Interviewer: The target is a YueH-like protein from Bacillaceae.

Target sequence: MKVRKANIIHNGEEIRNVYIYENKKEEYILVAVPQLEWSKIIKYEEINDKTREHLQNSIAKRSNENIAISLSSKITQWILEM

Starting nanobody: QVQLVESGGGLVQAGGSLRLSCAASGRLVRRMPLGWYRQAPGKQRELVAAIRASGTTKYGDFVKGRFTISRGNAKNTVYLQMNSLSVEDTAVYYCAALNFFTSIPGWPLLSNVLYWGQGTQVTVSS

Co-folded model of the target and the binder:
Amino acid sequence: MKVRKANIIHNGEEIRNVYIYENKKEEYILVAVPQLEWSKIIKYEEINDKTREHLQNSIAKRSNENIAISLSSKITQWILEM
Amino acid sequence: QVQLVESGGGLVQAGGSLRLSCAASGRLVRRMPLGWYRQAPGKQRELVAAIRASGTTKYGDFVKGRFTISRGNAKNTVYLQMNSLSVEDTAVYYCAALNFFTSIPGWPLLSNVLYWGQGTQVTVSS
């Protein structure tokens, strides 16, 4: 499991830690942001050019549009780097 | 993380045909768009053709129907069939794997390339 530093500040709220677990054998990625009570399982077969938008929409339900845009972009970049 | 190995380059006469192959291996490569870019001496690298895992394709304007990109059933191999070749097609051809998270309309832009192959030379003689 990897912990990534988001460094997002909005209206005095700071999102610090994003937890990313990859299971290569079962071909999925778990992403969790406890400060938002949010998590998502992303299966390899479901990854496409809509994935960032889907993450953004899901995160926005637990936060706001600004945090969701920034966090979804960081998460997708971290998935590529892993 | 991703390795790309081109093959099929060589010398061909104008009007002839050539087929390039690229074997891709590594993490998530079967979900990545794959493509071919070329670079002639003194020019910038440019898109030839790209294909998504879904099968959606895009071609450089200069292709004009002469080239066809295809992808193997396992999604980890990409081919470029080049027909009606001219001297102007002489270049090093590079296989590339691209970022698939972007929704930008210009998805095969050079800025979206994550991995490059070593390149294979195509030389067209008159």

Designer: All structures and binding effects here are computed estimates that experiments would have to confirm.

Interviewer: Do Arg27Lys, Leu28Phe and Arg52Gly make the nanobody a less effective binder?

Designer: Yes, it is predicted to be less effective. In the starting design, Arg27 forms a salt bridge with target Glu22, hydrogen-bonds to the Ile79 backbone and rests against Met82. Binder Leu28 meets target Tyr44, and binder Arg52 meets target Asp49. The variant has no reliable placement, so which contacts suffer is unknown.

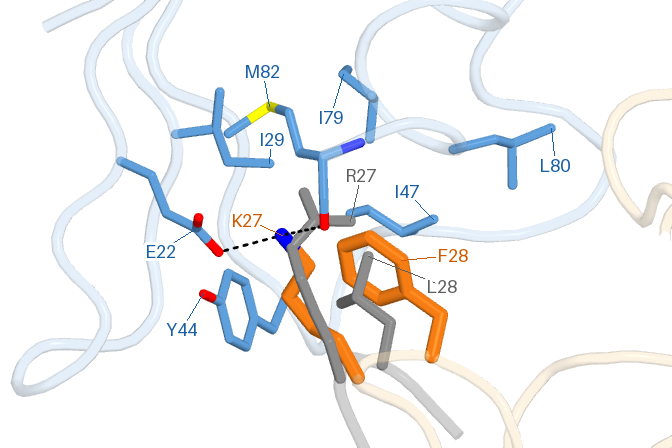
Arg27Lys and Leu28Phe near target Glu22 and Tyr44, with old side chains gray, new ones orange and target residues blue. Here and below, any dashes link polar atoms that lie close in one sampled model; the text counts only contacts that most of the models share.

Interviewer: What do Arg27Leu, Arg31Trp and Phe100Tyr do to binding?

Designer: Predicted binding becomes weaker, with no dependable structure. Leucine cannot form the salt bridge, and tryptophan probably cannot reproduce Arg31's hydrogen bonds to the target backbone at Glu45 and Ile47. Tyrosine adds a hydroxyl where Phe100 meets the target's hydrophobic Ile47 and Leu80.

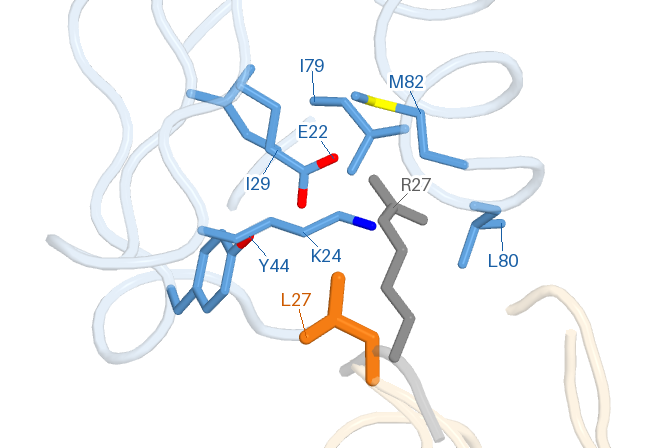
Arg27Leu near target Glu22, Ile79 and Met82.

Interviewer: Do Arg52His and Asn99Leu weaken the interaction?

Designer: Yes, the modelled interaction weakens, and its geometry is uncertain. Asn99 only grazes target Leu80, while histidine would offer target Asp49 less reach and charge than arginine. Either edit could be responsible.

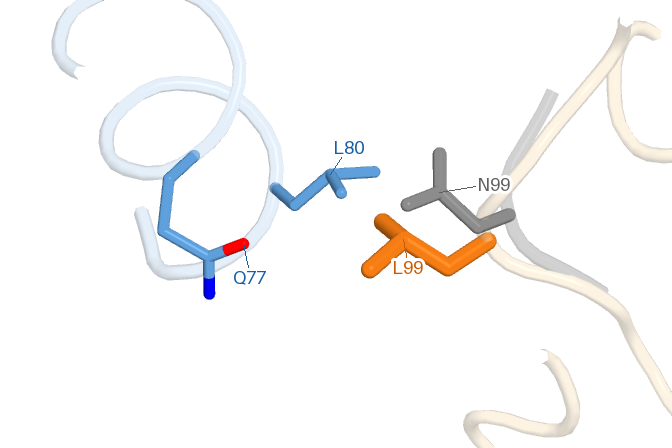
Asn99Leu overlaid on the earlier pose, near target Gln77 and Leu80.

Interviewer: Do Arg31Asn and Phe101Leu make binding less effective?

Designer: No, it is predicted to be about equally effective. Phe101 nestles among target Ile47, Thr51, Thr76, Ile79 and Leu80. Leucine loses the isoleucines but keeps the rest, suggesting a smaller hydrophobic group can serve. Asn31 bonds to the target's Tyr44 backbone instead of Glu45 and Ile47, and binder Arg52 leaves Asp49. The start remains the working design.

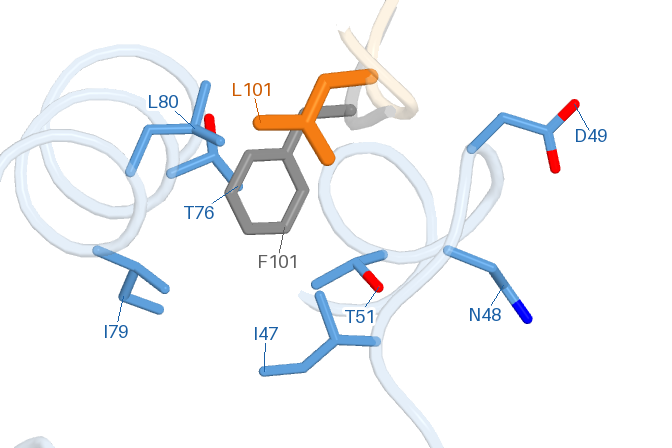
Phe101Leu among target Thr51, Thr76 and Leu80.

Interviewer: What follows from Arg27Asn and Phe101Thr?

Designer: Computed binding becomes weaker. No clear arrangement emerges, but asparagine lacks the charge to pair with target Glu22, and threonine probably underfills the phenylalanine's site.

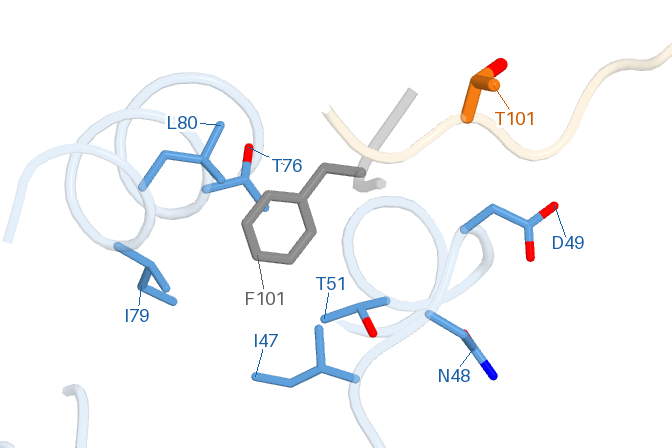
Phe101Thr overlaid on the earlier pose, near target Ile47, Thr76 and Ile79.

Interviewer: Do Arg31Lys and Phe100Pro loosen the interaction?

Designer: No, it is predicted to tighten greatly, and both edits enter the working design. Lys31 keeps the bonds to the target's Glu45 and Ile47 backbone, trading packing against Tyr44 for Ile47, which binder Leu28 now also reaches. Pro100 preserves contact with target Ile47 and Leu80 and the backbone hydrogen bond to Asp49. Proline may steady the CDR3 loop, although neither edit is tested alone.

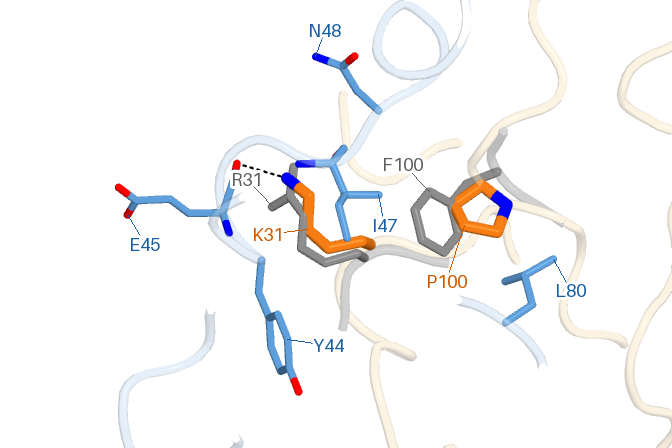
Arg31Lys and Phe100Pro near target Glu45, Ile47 and Leu80.

Interviewer: Is the binder less effective with Arg27Tyr, Thr102Glu and Ser103Ile?

Designer: Yes, far less, by prediction. Tyr27 keeps the bond to target Ile79 but loses the Glu22 salt bridge. Glu102 pairs with the binder's own Arg52, whereas threonine brushed target Asp49, and Ile103 touches Asp49 less than serine did. Poorer charge matching may contribute.

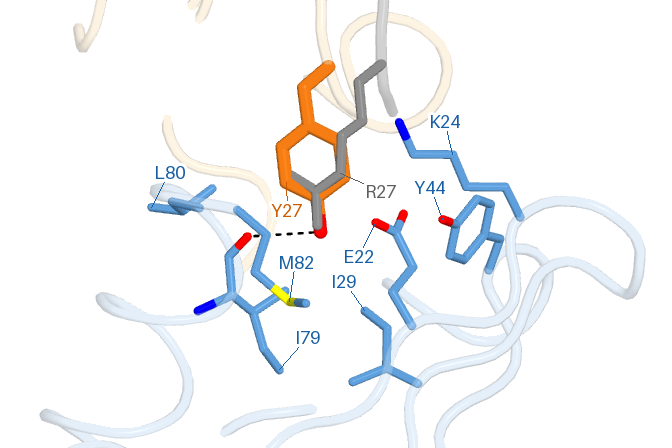
Arg27Tyr near target Glu22, Ile79 and Leu80.

Interviewer: How do Arg27Asn and Phe101His affect binding?

Designer: It is expected to become much weaker, with no trustworthy pose. The likely costs are removing target Glu22's charged partner and putting a polar ring in a largely hydrophobic site.

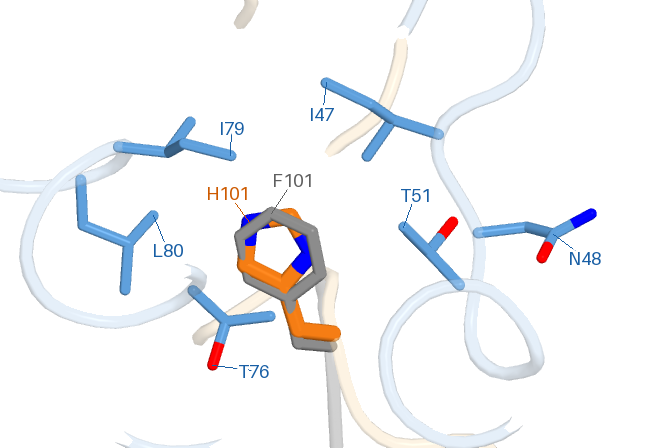
Phe101His overlaid on the earlier pose, near target Ile47, Ile79 and Leu80.

Interviewer: Do Arg27His, Phe101His and Ser103His weaken the interaction?

Designer: Yes, the predicted loss is large, and the placement is unresolved. Mostly neutral yet polar, histidine probably replaces neither arginine's charge nor phenylalanine's packing, and it may crowd Ser103's spot beside target Asp49.

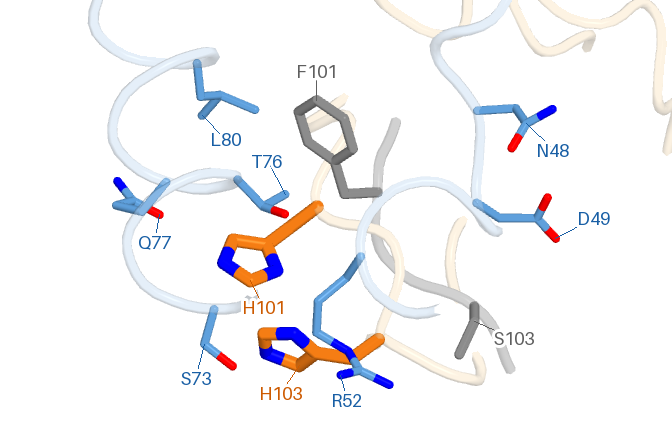
Phe101His and Ser103His near target Asp49, Thr76 and Leu80.

Interviewer: Do Arg27Ile, Lys31Trp and Arg52His render the binder less effective?

Designer: Yes, it is modelled as less effective. Ile27 still touches target Glu22 and Met82, and Trp31 lies against Tyr44 and Glu45, but both positions lose their polar bonds. His52 lets go of target Asp49. New hydrogen bonds from binder Gln1 and Tyr115 to the target backbone apparently cannot compensate.

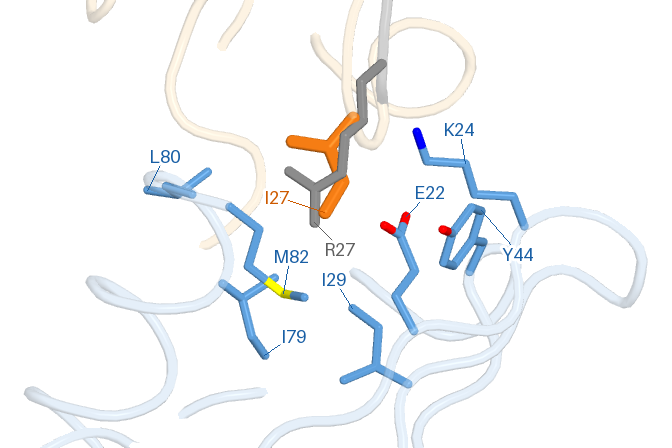
Arg27Ile near target Glu22 and Met82.

Interviewer: What consequence do Lys31Phe and Pro108Phe have?

Designer: Essentially none for predicted binding, so neither is kept. Phe31 gives up lysine's hydrogen bonds and leans on target Tyr44 and Glu45. A new salt bridge from binder Arg52 to target Asp49 may offset that. Position 108 makes no lasting target contact either way.

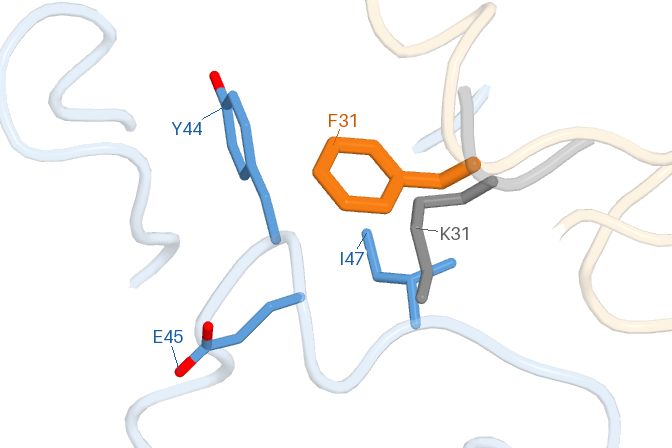
Lys31Phe near target Tyr44, Glu45 and Ile47.

Interviewer: Do Leu28Val and Ser103Pro weaken the interaction?

Designer: No, its computed strength is essentially unaffected, and the working design stays. Position 28 moves from target Tyr44 and Ile47 to Leu80, while Pro103 remains against Asp49. Binder Arg27 loses its contacts, but Lys31 takes over the Glu22 salt bridge and joins binder Arg30 against Tyr44, perhaps compensating.

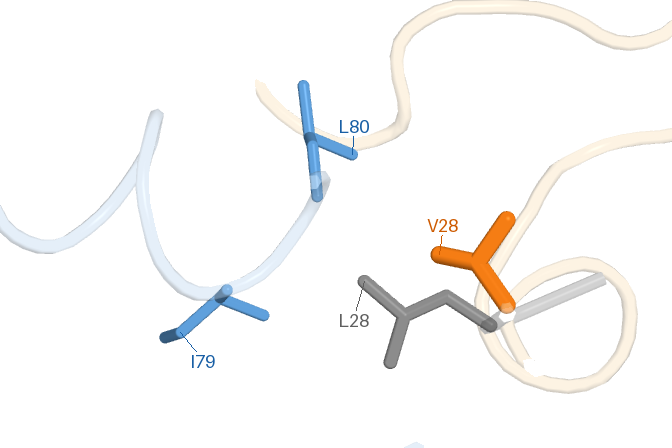
Leu28Val near target Ile79 and Leu80, with the old binder overlaid on the new pose.

Interviewer: Is binding less effective with Arg27Leu and Pro100His?

Designer: Yes, far less in the prediction, which yields no convincing complex. Leucine cannot pair with target Glu22, and histidine may loosen the loop where proline sits against target Ile47 and Leu80.

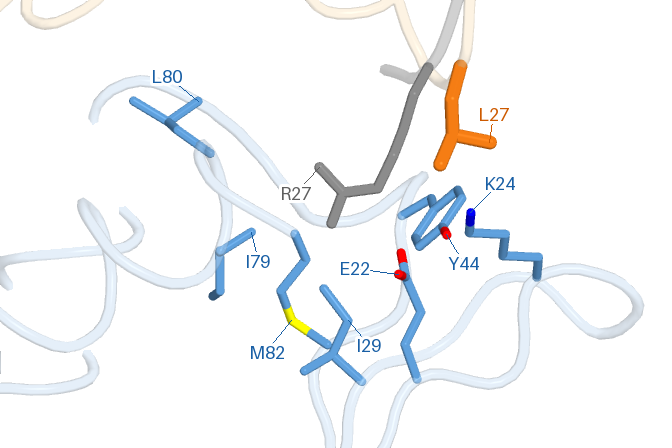
Arg27Leu overlaid on the earlier pose, near target Glu22 and Met82.

Interviewer: What do Lys31Arg, Ser103Pro and Ile104Gly do to binding?

Designer: Predicted binding becomes stronger, and all three join the working design. Arg31 keeps lysine's contacts and adds packing and a backbone hydrogen bond at target Tyr44, plausibly through its broader charged tip. Pro103 only skims target Asp49, which gains a salt bridge with binder Arg52. Position 104 stays off the target, though glycine might help the loop turn. The credit cannot be divided.

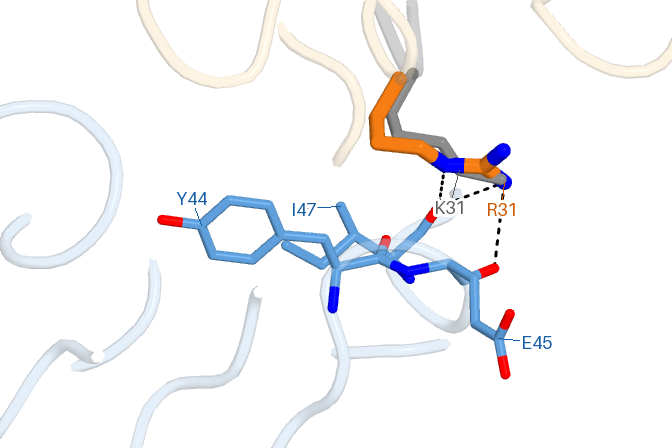
Lys31Arg near target Tyr44, Glu45 and Ile47.

Interviewer: Do Arg27Glu, Asn99Asp and Phe101Met loosen the interaction?

Designer: Yes, it is predicted to weaken sharply, without a credible pose. Glu27 would likely repel target Glu22, Asp99 adds negative charge near an acidic surface, and methionine gives up the flat ring's packing.

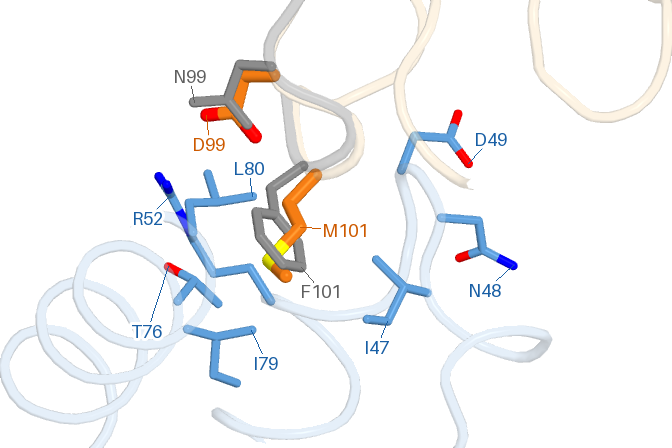
Phe101Met and Asn99Asp near target Asp49, Thr76 and Leu80.

Interviewer: Do Leu28Tyr and Arg31Lys make the binder less effective?

Designer: Yes, much less, as modelled. Tyr28 adds a hydrogen bond to target Glu22 and contact with Ile29 and Ile79, while Lys31 loses the backbone bonds to Tyr44 and Ile47. With both gains and losses, the contacts do not readily explain so large a drop.

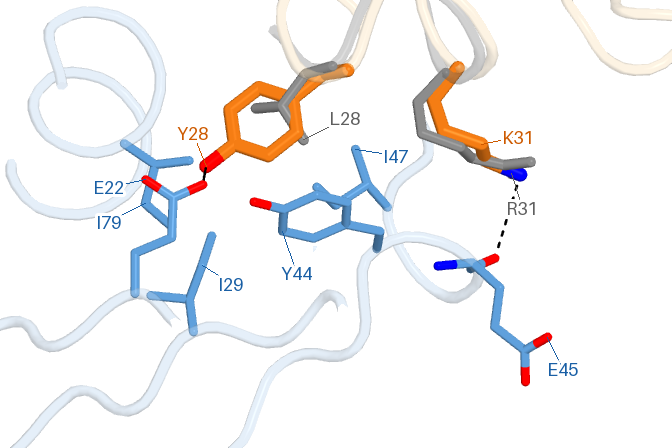
Leu28Tyr and Arg31Lys near target Glu22, Tyr44 and Ile47.

Interviewer: What follows from Arg27Tyr, Pro100Ile and Phe101His?

Designer: Expected binding becomes far weaker. The structure is uncertain, but the edits remove the charge facing target Glu22, proline's rigidity and the nonpolar ring beside target Ile79, any of which could matter.

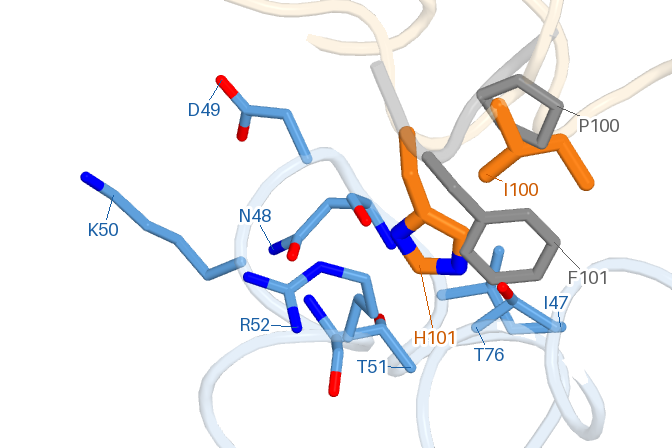
Phe101His and Pro100Ile overlaid on the earlier pose, near target Ile47, Asp49 and Thr51.

Interviewer: Do Arg27Phe, Arg31Tyr and Pro100Arg weaken the interaction?

Designer: Yes, severely in the prediction, with no settled placement. The rings probably cannot replace the arginines' polar bonds, and Arg100 would bring a flexible, charged chain to target Ile47 and Leu80.

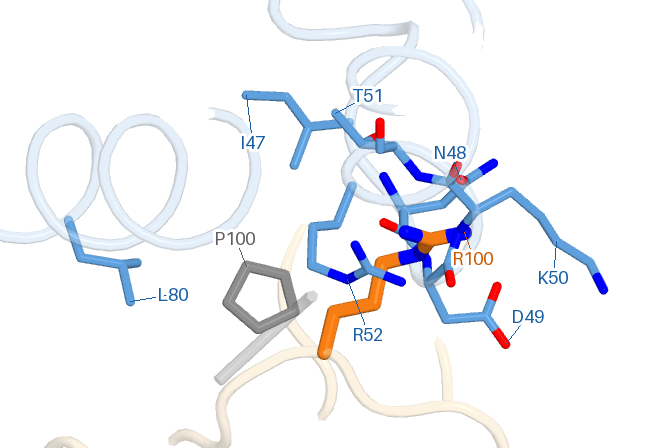
Pro100Arg overlaid on the earlier pose, near target Ile47, Asp49 and Leu80.

Interviewer: Is the binder less effective with Arg27Gln and Arg31Lys?

Designer: Yes, it is predicted to be far less effective. Gln27 reduces the salt bridge with target Glu22 to a hydrogen bond and loses Ile79. Lys31 keeps its packing but bonds only to the target's Glu45 backbone. Similar side chains apparently fall short when these polar bonds go.

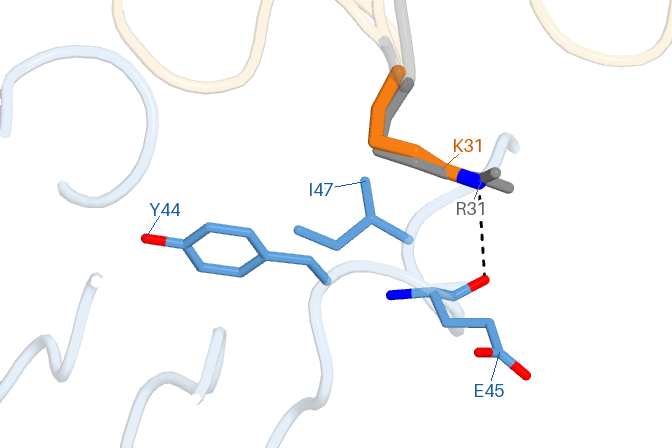
Arg31Lys near target Tyr44, Glu45 and Ile47.

Interviewer: Which design ranks highest overall?

Designer: The working design from round fourteen, predicted to bind far better than the start, with a confidently modelled interface. It carries Phe100Pro, Ser103Pro and Ile104Gly, with position 31 back to arginine.

Final sequence: QVQLVESGGGLVQAGGSLRLSCAASGRLVRRMPLGWYRQAPGKQRELVAAIRASGTTKYGDFVKGRFTISRGNAKNTVYLQMNSLSVEDTAVYYCAALNPFTPGPGWPLLSNVLYWGQGTQVTVSS

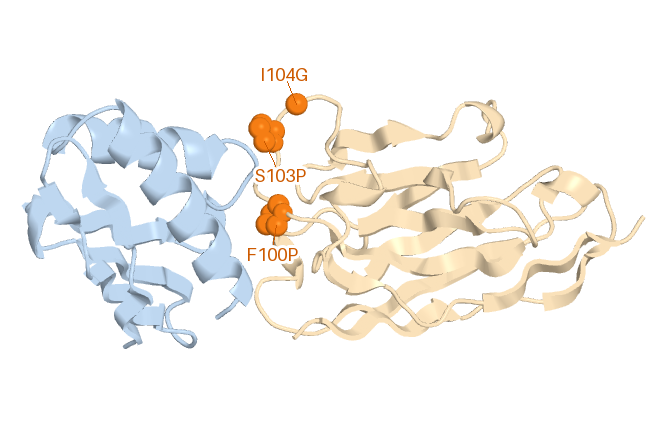
The final complex, with the target pale blue, the binder pale orange and side chains differing from the start as orange spheres.

Interviewer: What does this target want from a binder?

Designer: The predictions favor positive charges around a hydrophobic center. In CDR1, that means Arg27 for target Glu22 and the Ile79 backbone, Arg30 for target Glu27, and Arg31 for the target backbone at Tyr44, Glu45 and Ile47, although position 31 accepts other residues in some combinations. In CDR2, Arg52 pairs with target Asp49.

At the center, they favor binder Leu28, Pro100, Phe101 and Leu114 covering the patch around target Ile47 and Leu80, with leucine a possible substitute at 101. They disfavor variants with polar residues at 101 or replacements for Pro100 or Arg27. Every variant lacking Arg27 ranks lower, though each also carries other edits, so the safest reading is to keep a positive partner for Glu22 and not trade it for extra packing.